User: My target is an HxlR family transcriptional regulator from Halobacteriales, and my binder is an antibody Fv. Where does it sit?

Target: MTDGDASCGQTSDSRQLRRATAILGRKWHPVLLHTLIVDGPLGFNDMKARVDGISDKVLSEALDDLQESGLVARDVIDDKPVRVEYSLTTAGADLGPIIDALQSWSRDHLTEGQPPT

Starting Fv: VH: EVQLVQSGAEVKKPGESLKISCKGSGYKSKRFYIGWVRQMPGKGLEWMGMIDLAEGASRYSPSFQGQVTISADKSITTAYLQWSSLKASDTAMYYCARNYGGTAYGPLDPWGQGTLVTVSS VL: DIVMTQTPLSSPVTLGQPASISCRSSQSLLYSLEVTFLSWLQQRPGQPPRLLIYKASNRLSGVPDRFSGSGAGTDFTLKISRVEAEDVGVYYCMQTFQIPQTFGGGTKVEIK

The predicted pose of the binder on its target:
């Protein structure tokens, strides 16, 4: 084991979980993925209209991050006029059941509206 | 408006290789998902797998993993289904279909006309 | 894998009478309490399948209004209010909620 390397590979280590949470732990990332699961593909303004409280700058940065992570694709559509469209990659689409499970867990266990058992 | 045209019927012997095609036209979006569906004679529909034509990423039903290869040529908007060694049990109609709306969650629409593959000695 | 179970396997129907086809999924197909990833396909004899209904109840443009879909979660129904000769064929439910995407076993509608 090398000194200071917490992810040396001998355990069911947190490396993959940390990689996942670096993407999904950002405030807007799971929200944008969810929006594309429900209504995608979408243009920038359509995305913004569906996500309350997100600024243009934050939306643009979040979409760039999701593209860099390989979860969202940005395509130029040959239409009249030419437009940009955001969609899920295969990897992004595979997150659907995970995001759904997160929402289900949250409804059962967190915050207002959680009924007593 | 979107159309899927499949390659013609094939008659083969066991052990031969085969590659059949599905060419898309009339689409506006670059995100284009094609699924492959088998229908054995007198039987129902079986989902074999799918491919994202833009990225070439393919996914397989566990029943077909390792049995076939799904690939694409983005430059001509064509998906392929390929066997390295056909068996008589591969005799079936093979359909391609698009997952509608540029998303893997979309329903299958439209469908290709089908490619009949007959494998007999 | 999500198993899709259709009943009945065969539905002989007098021309002009209704038909009802049931589909049950082994898991909920409802995403986020908002969207149900269930579709209905029709395959006429000798033809490829075609889409009729998506998101459980939305009729595709050009599909006659005698076709209707209903249900949520795990239990779904396709109804044909008045069967016509052109409605003969096999009907499939299909889920696209997760991979592998899966079909029901099919229901054959025929005129008796």
């Amino acid at each position: 084991m090398t000194d200071g390397d917490a992810s040396c590979g001998q355990t069911s280590d947190s490396r993959q979980l940390r990689r996942a949470t670096a993407i999904l732990g950002r405030k807007w990332h799971p929200v944008l993925l969810h929006t594309l699961i429900v209504d995608g593909p979408l243009g920038f303004n359509d995305m913004k209209a569906r996500v309350d409280g997100i600024s243009d700058k934050v939306l643009s940065e979040a979409l760039d991050d999701l593209q860099e992570s390989g979860l969202v694709a940005r395509d130029v559509i040959d239409d009249k006029p030419v437009r940009v469209e955001y969609s899920l990659t295969t990897a992004g689409a595979d997150l659907g059941p995970i995001i759904d499970a997160l929402q289900s867990w949250s409804r059962d266990h967190l915050t207002e509206g959680q009924p007593p058992t | 408006e979107v159309q899927l045209v499949q390659s013609g019927a094939e008659v083969k012997k066991p052990g031969e290789s085969l590659k059949i095609s599905c060419k898309g036209s009339g689409y506006k979006s670059k995100r284009f998902y094609i699924g492959w569906v088998r229908q054995m004679p007198g039987k129902g529909l079986e989902w074999m797998g799918m491919i994202d034509l833009a990225e070439g990423a393919s996914r397989y039903s566990p029943s077909f993993q390792g049995q076939v290869t799904i690939s694409a040529d983005k430059s001509i908007t064509t998906a392929y289904l390929q066997w390295s060694s056909l068996k008589a049990s591969d005799t079936a109609m093979y359909y391609c279909a698009r997952n509608y709306g540029g998303t893997a969650y979309g329903p299958l629409d439209p469908w290709g006309q089908g490619t009949l593959v007959t494998v007999s000695s | 894998d999500i198993v899709m179970t259709q009943t009945p396997l065969s539905s002989p129907v007098t021309l002009g009478q209704p038909a009802s086809i049931s589909c049950r999924s082994s898991q909920s197909l409802l995403y986020s309490l908002e969207v149900t990833f269930l579709s209905w396909l029709q395959q006429r004899p000798g033809q490829p399948p075609r889409l009729l209904i998506y998101k459980a109840s939305n009729r595709l443009s050009g599909v006659p209004d005698r076709f209707s879909g209903s249900g949520a979660g795990t239990d779904f129904t396709l109804k044909i209010s008045r069967v016509e000769a052109e409605d003969v064929g096999v009907y499939y439910c299909m889920q696209t909620f997760q991979i592998p995407q899966t079909f029901g076993g099919g229901t054959k509608v025929e005129i008796k």

Expert: It covers two helical stretches, around His34 to Asp39 and Thr90 to Arg107, plus neighbouring strands and loops. All structures and binding outcomes here are computed, not measured. HC and LC mark the binder's heavy and light chains, and residues without either label belong to the target. Numbering is sequential along each chain. Each mutant is built from and compared with the reference, the best design so far.

User: With HC Thr103 to Ser and LC Tyr31 to Phe, would the binder lose grip?

Expert: No, its predicted grip tightens, making this the reference. LC Phe31 gives up hydrogen bonds to His34 and Gln103 but still lies against His34, Ile37, Val38, Gly96 and Asp100, while LC Ser32 gains a hydrogen bond to His34. HC residue 103 only grazes Gly40 either way. The ring seems to matter more than its hydroxyl, though neither mutation is tested alone.

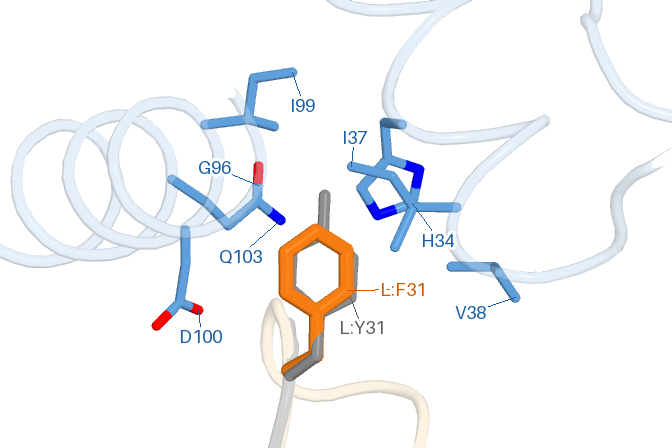
LC Tyr31 to Phe, old side chain gray and new orange, with target residues including His34, Ile37 and Asp100 in blue. Throughout, dashed lines are the polar contacts of just the one model drawn; only those that persist from model to model count as bonds in the text.

User: Would you expect LC Val35 to Leu and LC Lys55 to Phe to loosen the hold?

Expert: Yes, the predicted hold loosens greatly. In the reference, LC Val35 rests on Val38 and LC Lys55 hydrogen-bonds to its backbone. The mutant cannot be placed reliably, so crowding by the bulkier side chains is only a guess.

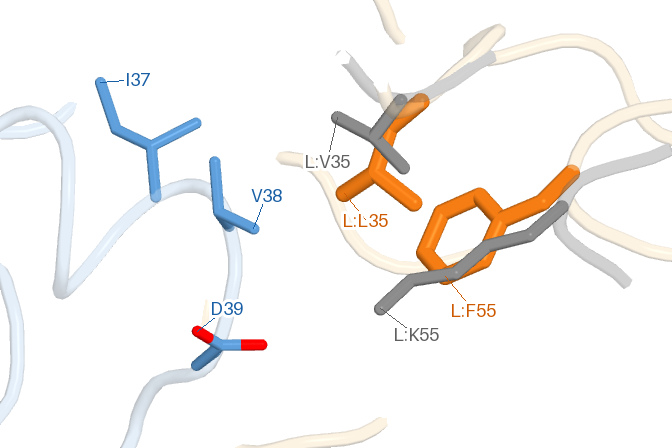
LC Val35 to Leu and LC Lys55 to Phe, with target Ile37, Val38 and Asp39.

User: How's binding affected by LC Glu34 to Ser and LC Phe37 to Leu?

Expert: Negatively, in the prediction. LC Ser34 keeps the hydrogen bond to His34 but no longer leans on Val38, and LC Leu37 loses the ring's contact with Ile37. The smaller side chains probably cover this hydrophobic patch less well.

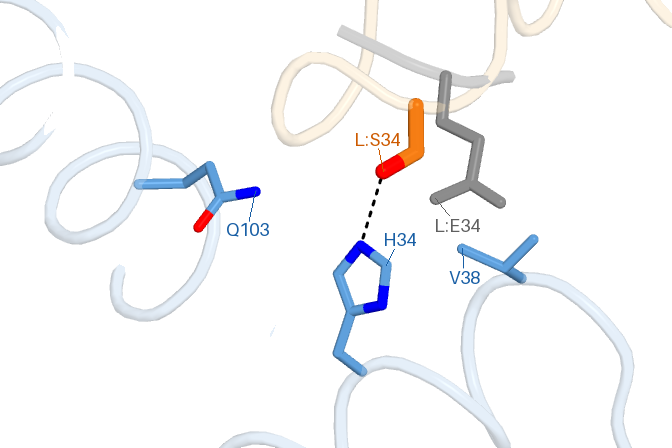
LC Glu34 to Ser, with target His34, Val38 and Gln103.

User: Tell me plainly whether LC Leu30 to Arg helps or harms.

Expert: Neither, really: predicted binding is about the same, so the reference stays. Both side chains merely brush Asp100, and arginine forms no salt bridge with it.

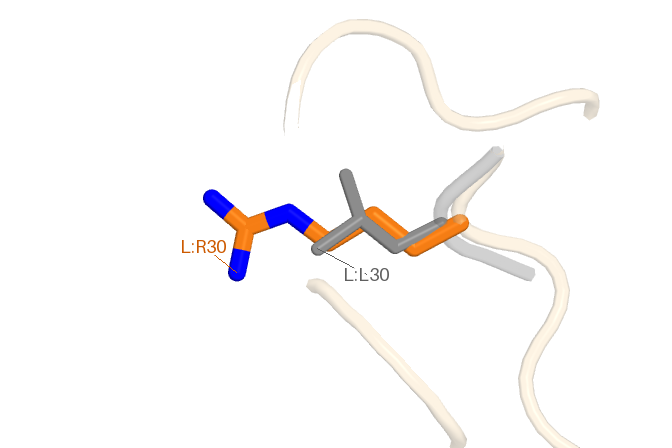
LC Leu30 to Arg, with no target residue close enough to draw.

User: How do HC Tyr33 to Phe, HC Tyr105 to Lys and LC Lys55 to Arg alter recognition?

Expert: Modelled recognition worsens sharply. Lacking a hydroxyl, HC Phe33 loses the hydrogen bond to Leu88's backbone. HC Lys105 still meets Ile37 but gives up tyrosine's packing and backbone hydrogen bond at Ala93. LC Arg55 keeps the bond to Val38's backbone and pairs with Asp39, apparently too little to compensate.

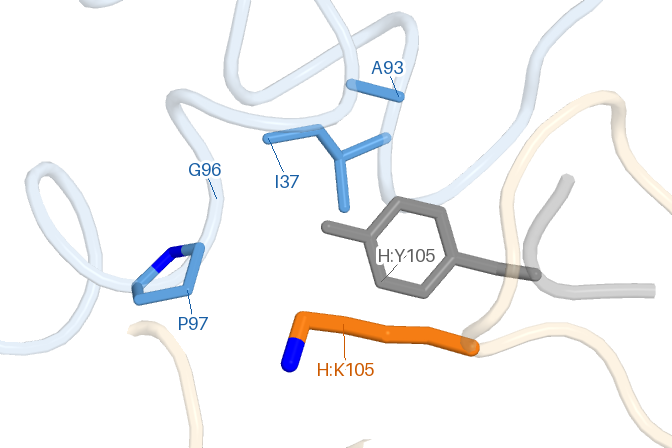
HC Tyr105 to Lys, with target Ile37, Ala93, Gly96 and Pro97.

User: If the HC Asp52 to Phe mutant were made, would it lose grip?

Expert: No, its computed grip tightens, and it becomes the reference. A hydrogen bond to Thr90 gives way to ring packing, which may suit threonine's methyl group and avoid burying a charge. Nearby contacts shift too: HC Ser29 and HC Arg31 engage Asp75, while HC Tyr33 loses its bond to Leu88.

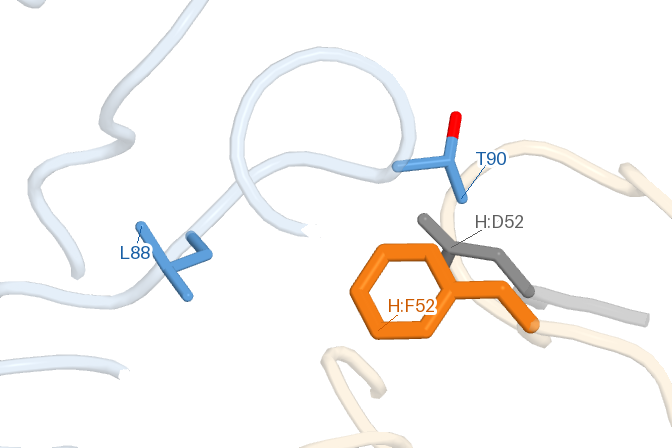
HC Asp52 to Phe, with target Leu88 and Thr90.

User: Would you expect HC Tyr33 to Trp, LC Phe31 to Tyr and LC Phe97 to Tyr to loosen the hold?

Expert: No, they tighten the predicted hold, and all three join the reference. HC Trp33 keeps the packing against Thr90. LC Tyr31 retains its ring contacts and adds a hydrogen bond to Gly96's backbone. LC Tyr97 rests against and hydrogen-bonds to Asp100, which phenylalanine hardly reaches. The hydroxyls plausibly help, but the credit belongs to the set.

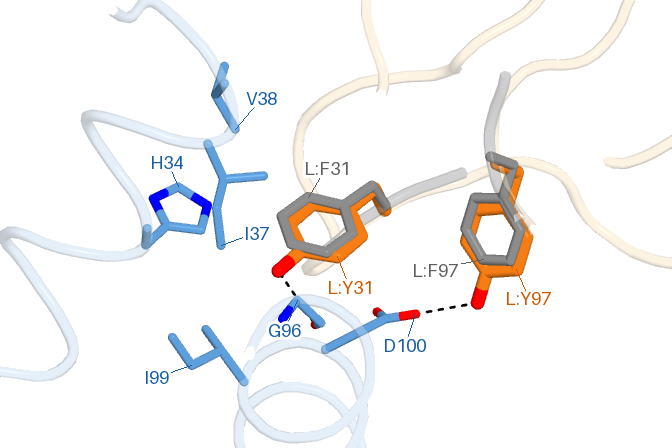
LC Phe31 to Tyr and LC Phe97 to Tyr, with target Ile37, Val38, Gly96 and Asp100.

User: How's binding affected by HC Arg31 to Leu, HC Phe52 to Met and LC Leu30 to His?

Expert: Predicted binding weakens. HC Leu31 lies broadly across the strands but cannot make arginine's hydrogen bonds to Ser87 and Leu88's backbone. HC Met52 only skims Thr90, where the ring sits snugly, and LC residue 30 stays peripheral. The added strand contact apparently fails to repay these losses.

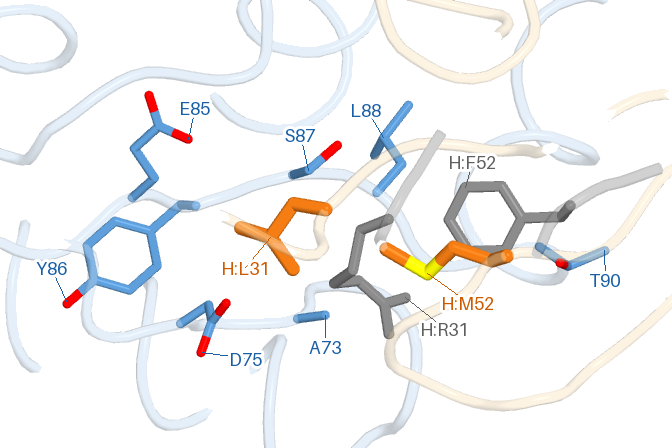
HC Arg31 to Leu and HC Phe52 to Met, with target Asp75, Ser87, Leu88 and Thr90.

User: Do HC Glu55 to Gln and LC Tyr31 to Glu help or harm?

Expert: They harm predicted binding severely. HC Gln55 keeps the bond to Thr90's backbone but loses the side-chain bond and the packing against Thr89 and Thr90. LC Glu31 forfeits the ring's packing and brings a negative charge near Asp100, which may repel it.

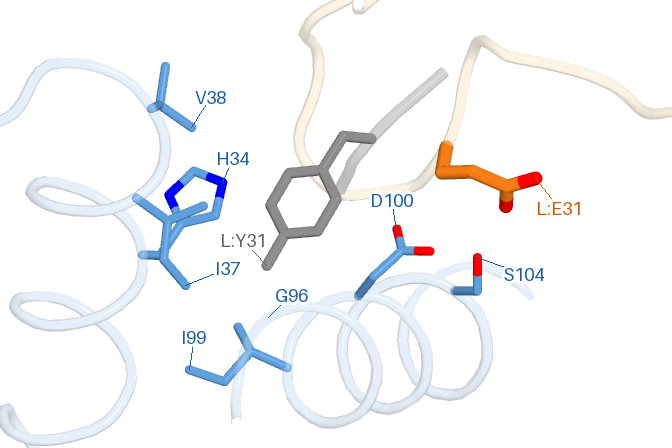
LC Tyr31 to Glu, with target Ile37, Gly96, Asp100 and Ser104.

User: How do HC Ser29 to Arg and LC Ser32 to Arg alter recognition?

Expert: Computed recognition becomes far worse. HC Arg29 trades a hydrogen bond to Asp75 for a salt bridge with Glu85. LC Arg32 keeps serine's contacts and adds Ile99, while LC Leu33 leaves Gln103. These contacts don't explain so large a drop.

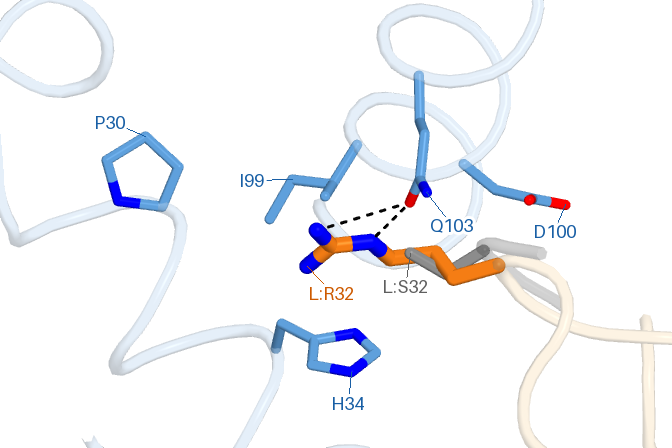
LC Ser32 to Arg, with target His34, Ile99, Asp100 and Gln103.

User: Would a mutant with HC Lys28 to Arg, HC Gly101 to Asn and LC Tyr31 to Lys lose grip?

Expert: Yes, its modelled grip loosens. HC Arg28 stays on Ile77 but loses the Asp78 salt bridge and approaches the positive Arg83. HC residue 101 hardly meets the target either way. LC Lys31 keeps only Asp100 among the ring's partners, suggesting that complementary charge is no substitute for aromatic packing.

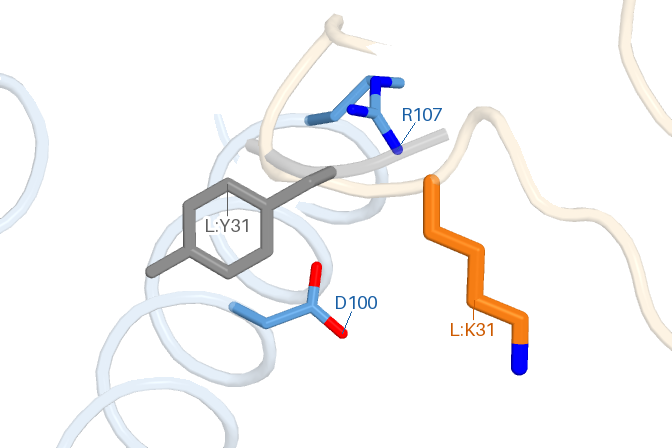
LC Tyr31 to Lys, the old binder overlaid on the new pose, with target Asp100 and Arg107.

User: Would you expect HC Arg59 to Thr and HC Tyr105 to Ile to loosen the hold?

Expert: Yes, the predicted hold is much looser. Short, neutral HC Thr59 loses the salt bridge to Asp94. HC Ile105 only grazes Ile37, whereas tyrosine spans Ile37 and Gly96. Either loss could dominate.

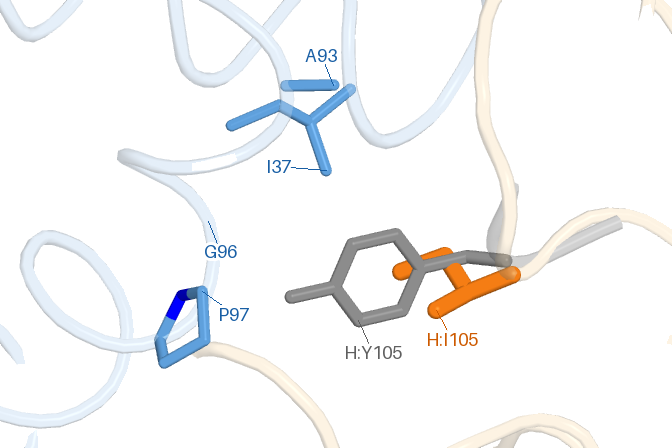
HC Tyr105 to Ile, with target Ile37, Ala93, Gly96 and Pro97.

User: How's binding affected by LC Tyr31 to Asn?

Expert: Very negatively, by prediction. Asparagine just brushes Val38 and Asp100, losing tyrosine's packing and its bond to Gly96, and neighbouring LC Ser32 loses its hydrogen bonds. This lone mutation suggests that the ring both bridges the helices and positions its own loop.

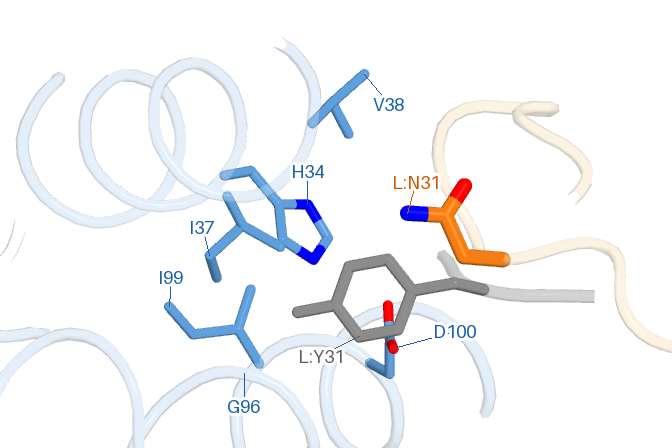
LC Tyr31 to Asn, with target Ile37, Val38, Gly96 and Asp100.

User: Tell me whether HC Phe52 to Trp, HC Tyr105 to Leu and LC Leu33 to Ile help or harm.

Expert: They greatly harm computed binding. HC Trp52 still covers Thr90, but HC Glu55 loses its backbone bond there. HC Leu105 scarcely reaches Ile37 and leaves Gly96, while LC Ile33 keeps Arg107 but loses Gln103. A branched side chain again seems a poor substitute for the flat HC Tyr105, though its effect isn't isolated.

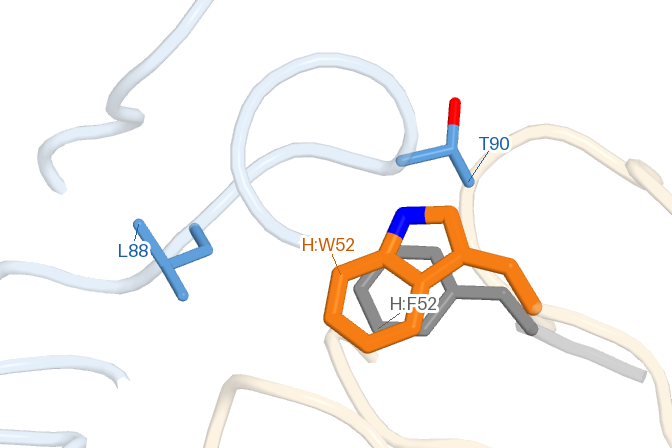
HC Phe52 to Trp, with target Leu88 and Thr90.

User: How do HC Lys28 to Arg, HC Arg31 to Leu and LC Lys55 to Met alter recognition?

Expert: Predicted recognition worsens. HC Arg28 moves its salt bridge from Asp78 to Asp79, and HC Leu31 again trades hydrogen bonds for packing. Uncharged LC Met55 loses both the bond to Val38's backbone and the Asp39 salt bridge. The missing polar contacts are the likely cost.

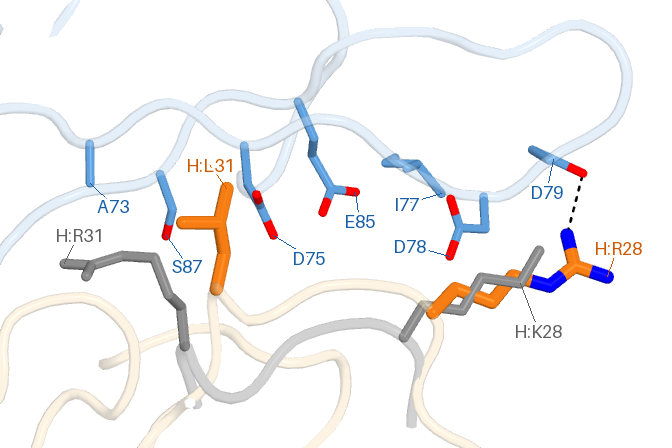
HC Arg31 to Leu and HC Lys28 to Arg, with target Asp75, Ile77, Asp78, Asp79 and Ser87.

User: Which design is best overall?

Expert: The current reference, predicted to bind far better than the start. It carries HC Tyr33 to Trp, HC Asp52 to Phe, HC Thr103 to Ser and LC Phe97 to Tyr, with LC residue 31 back at tyrosine.

Final Fv: VH: EVQLVQSGAEVKKPGESLKISCKGSGYKSKRFWIGWVRQMPGKGLEWMGMIFLAEGASRYSPSFQGQVTISADKSITTAYLQWSSLKASDTAMYYCARNYGGSAYGPLDPWGQGTLVTVSS VL: DIVMTQTPLSSPVTLGQPASISCRSSQSLLYSLEVTFLSWLQQRPGQPPRLLIYKASNRLSGVPDRFSGSGAGTDFTLKISRVEAEDVGVYYCMQTYQIPQTFGGGTKVEIK

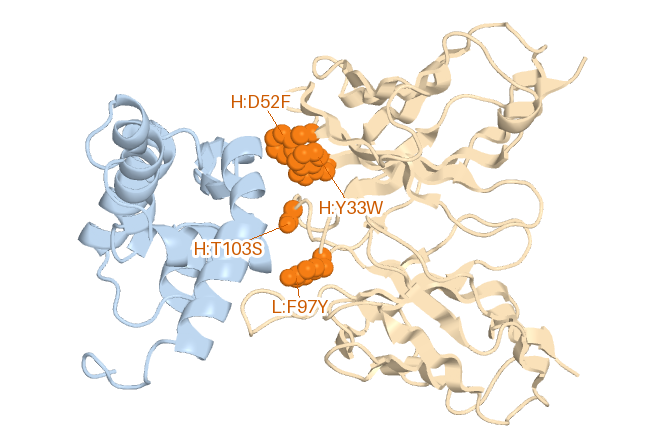
The final complex, target pale blue and binder pale orange, with side chains that differ from the start as orange spheres.

User: What does this target want from a binder?

Expert: The predictions favor aromatic rings against its helices. The clearest cases are LC residue 31, where tyrosine or phenylalanine spans Ile37, Val38, Gly96 and Asp100, and HC Phe52 on Thr90. Combined mutants also support HC Tyr105 across Ile37 and Gly96, HC Trp33 on Thr90 and LC Tyr97 at Asp100.

Around those rings, they favor matched polar partners, again on combined evidence: HC Lys28, HC Arg59 and LC Lys55 facing aspartates, HC Arg31 bonding to Ser87 and Leu88, and HC Glu55 bonding to Thr90. They disfavor trading the rings for aliphatic, small polar or charged side chains, making those polar partners hydrophobic, or replacing both HC Ser29 and LC Ser32 with arginine.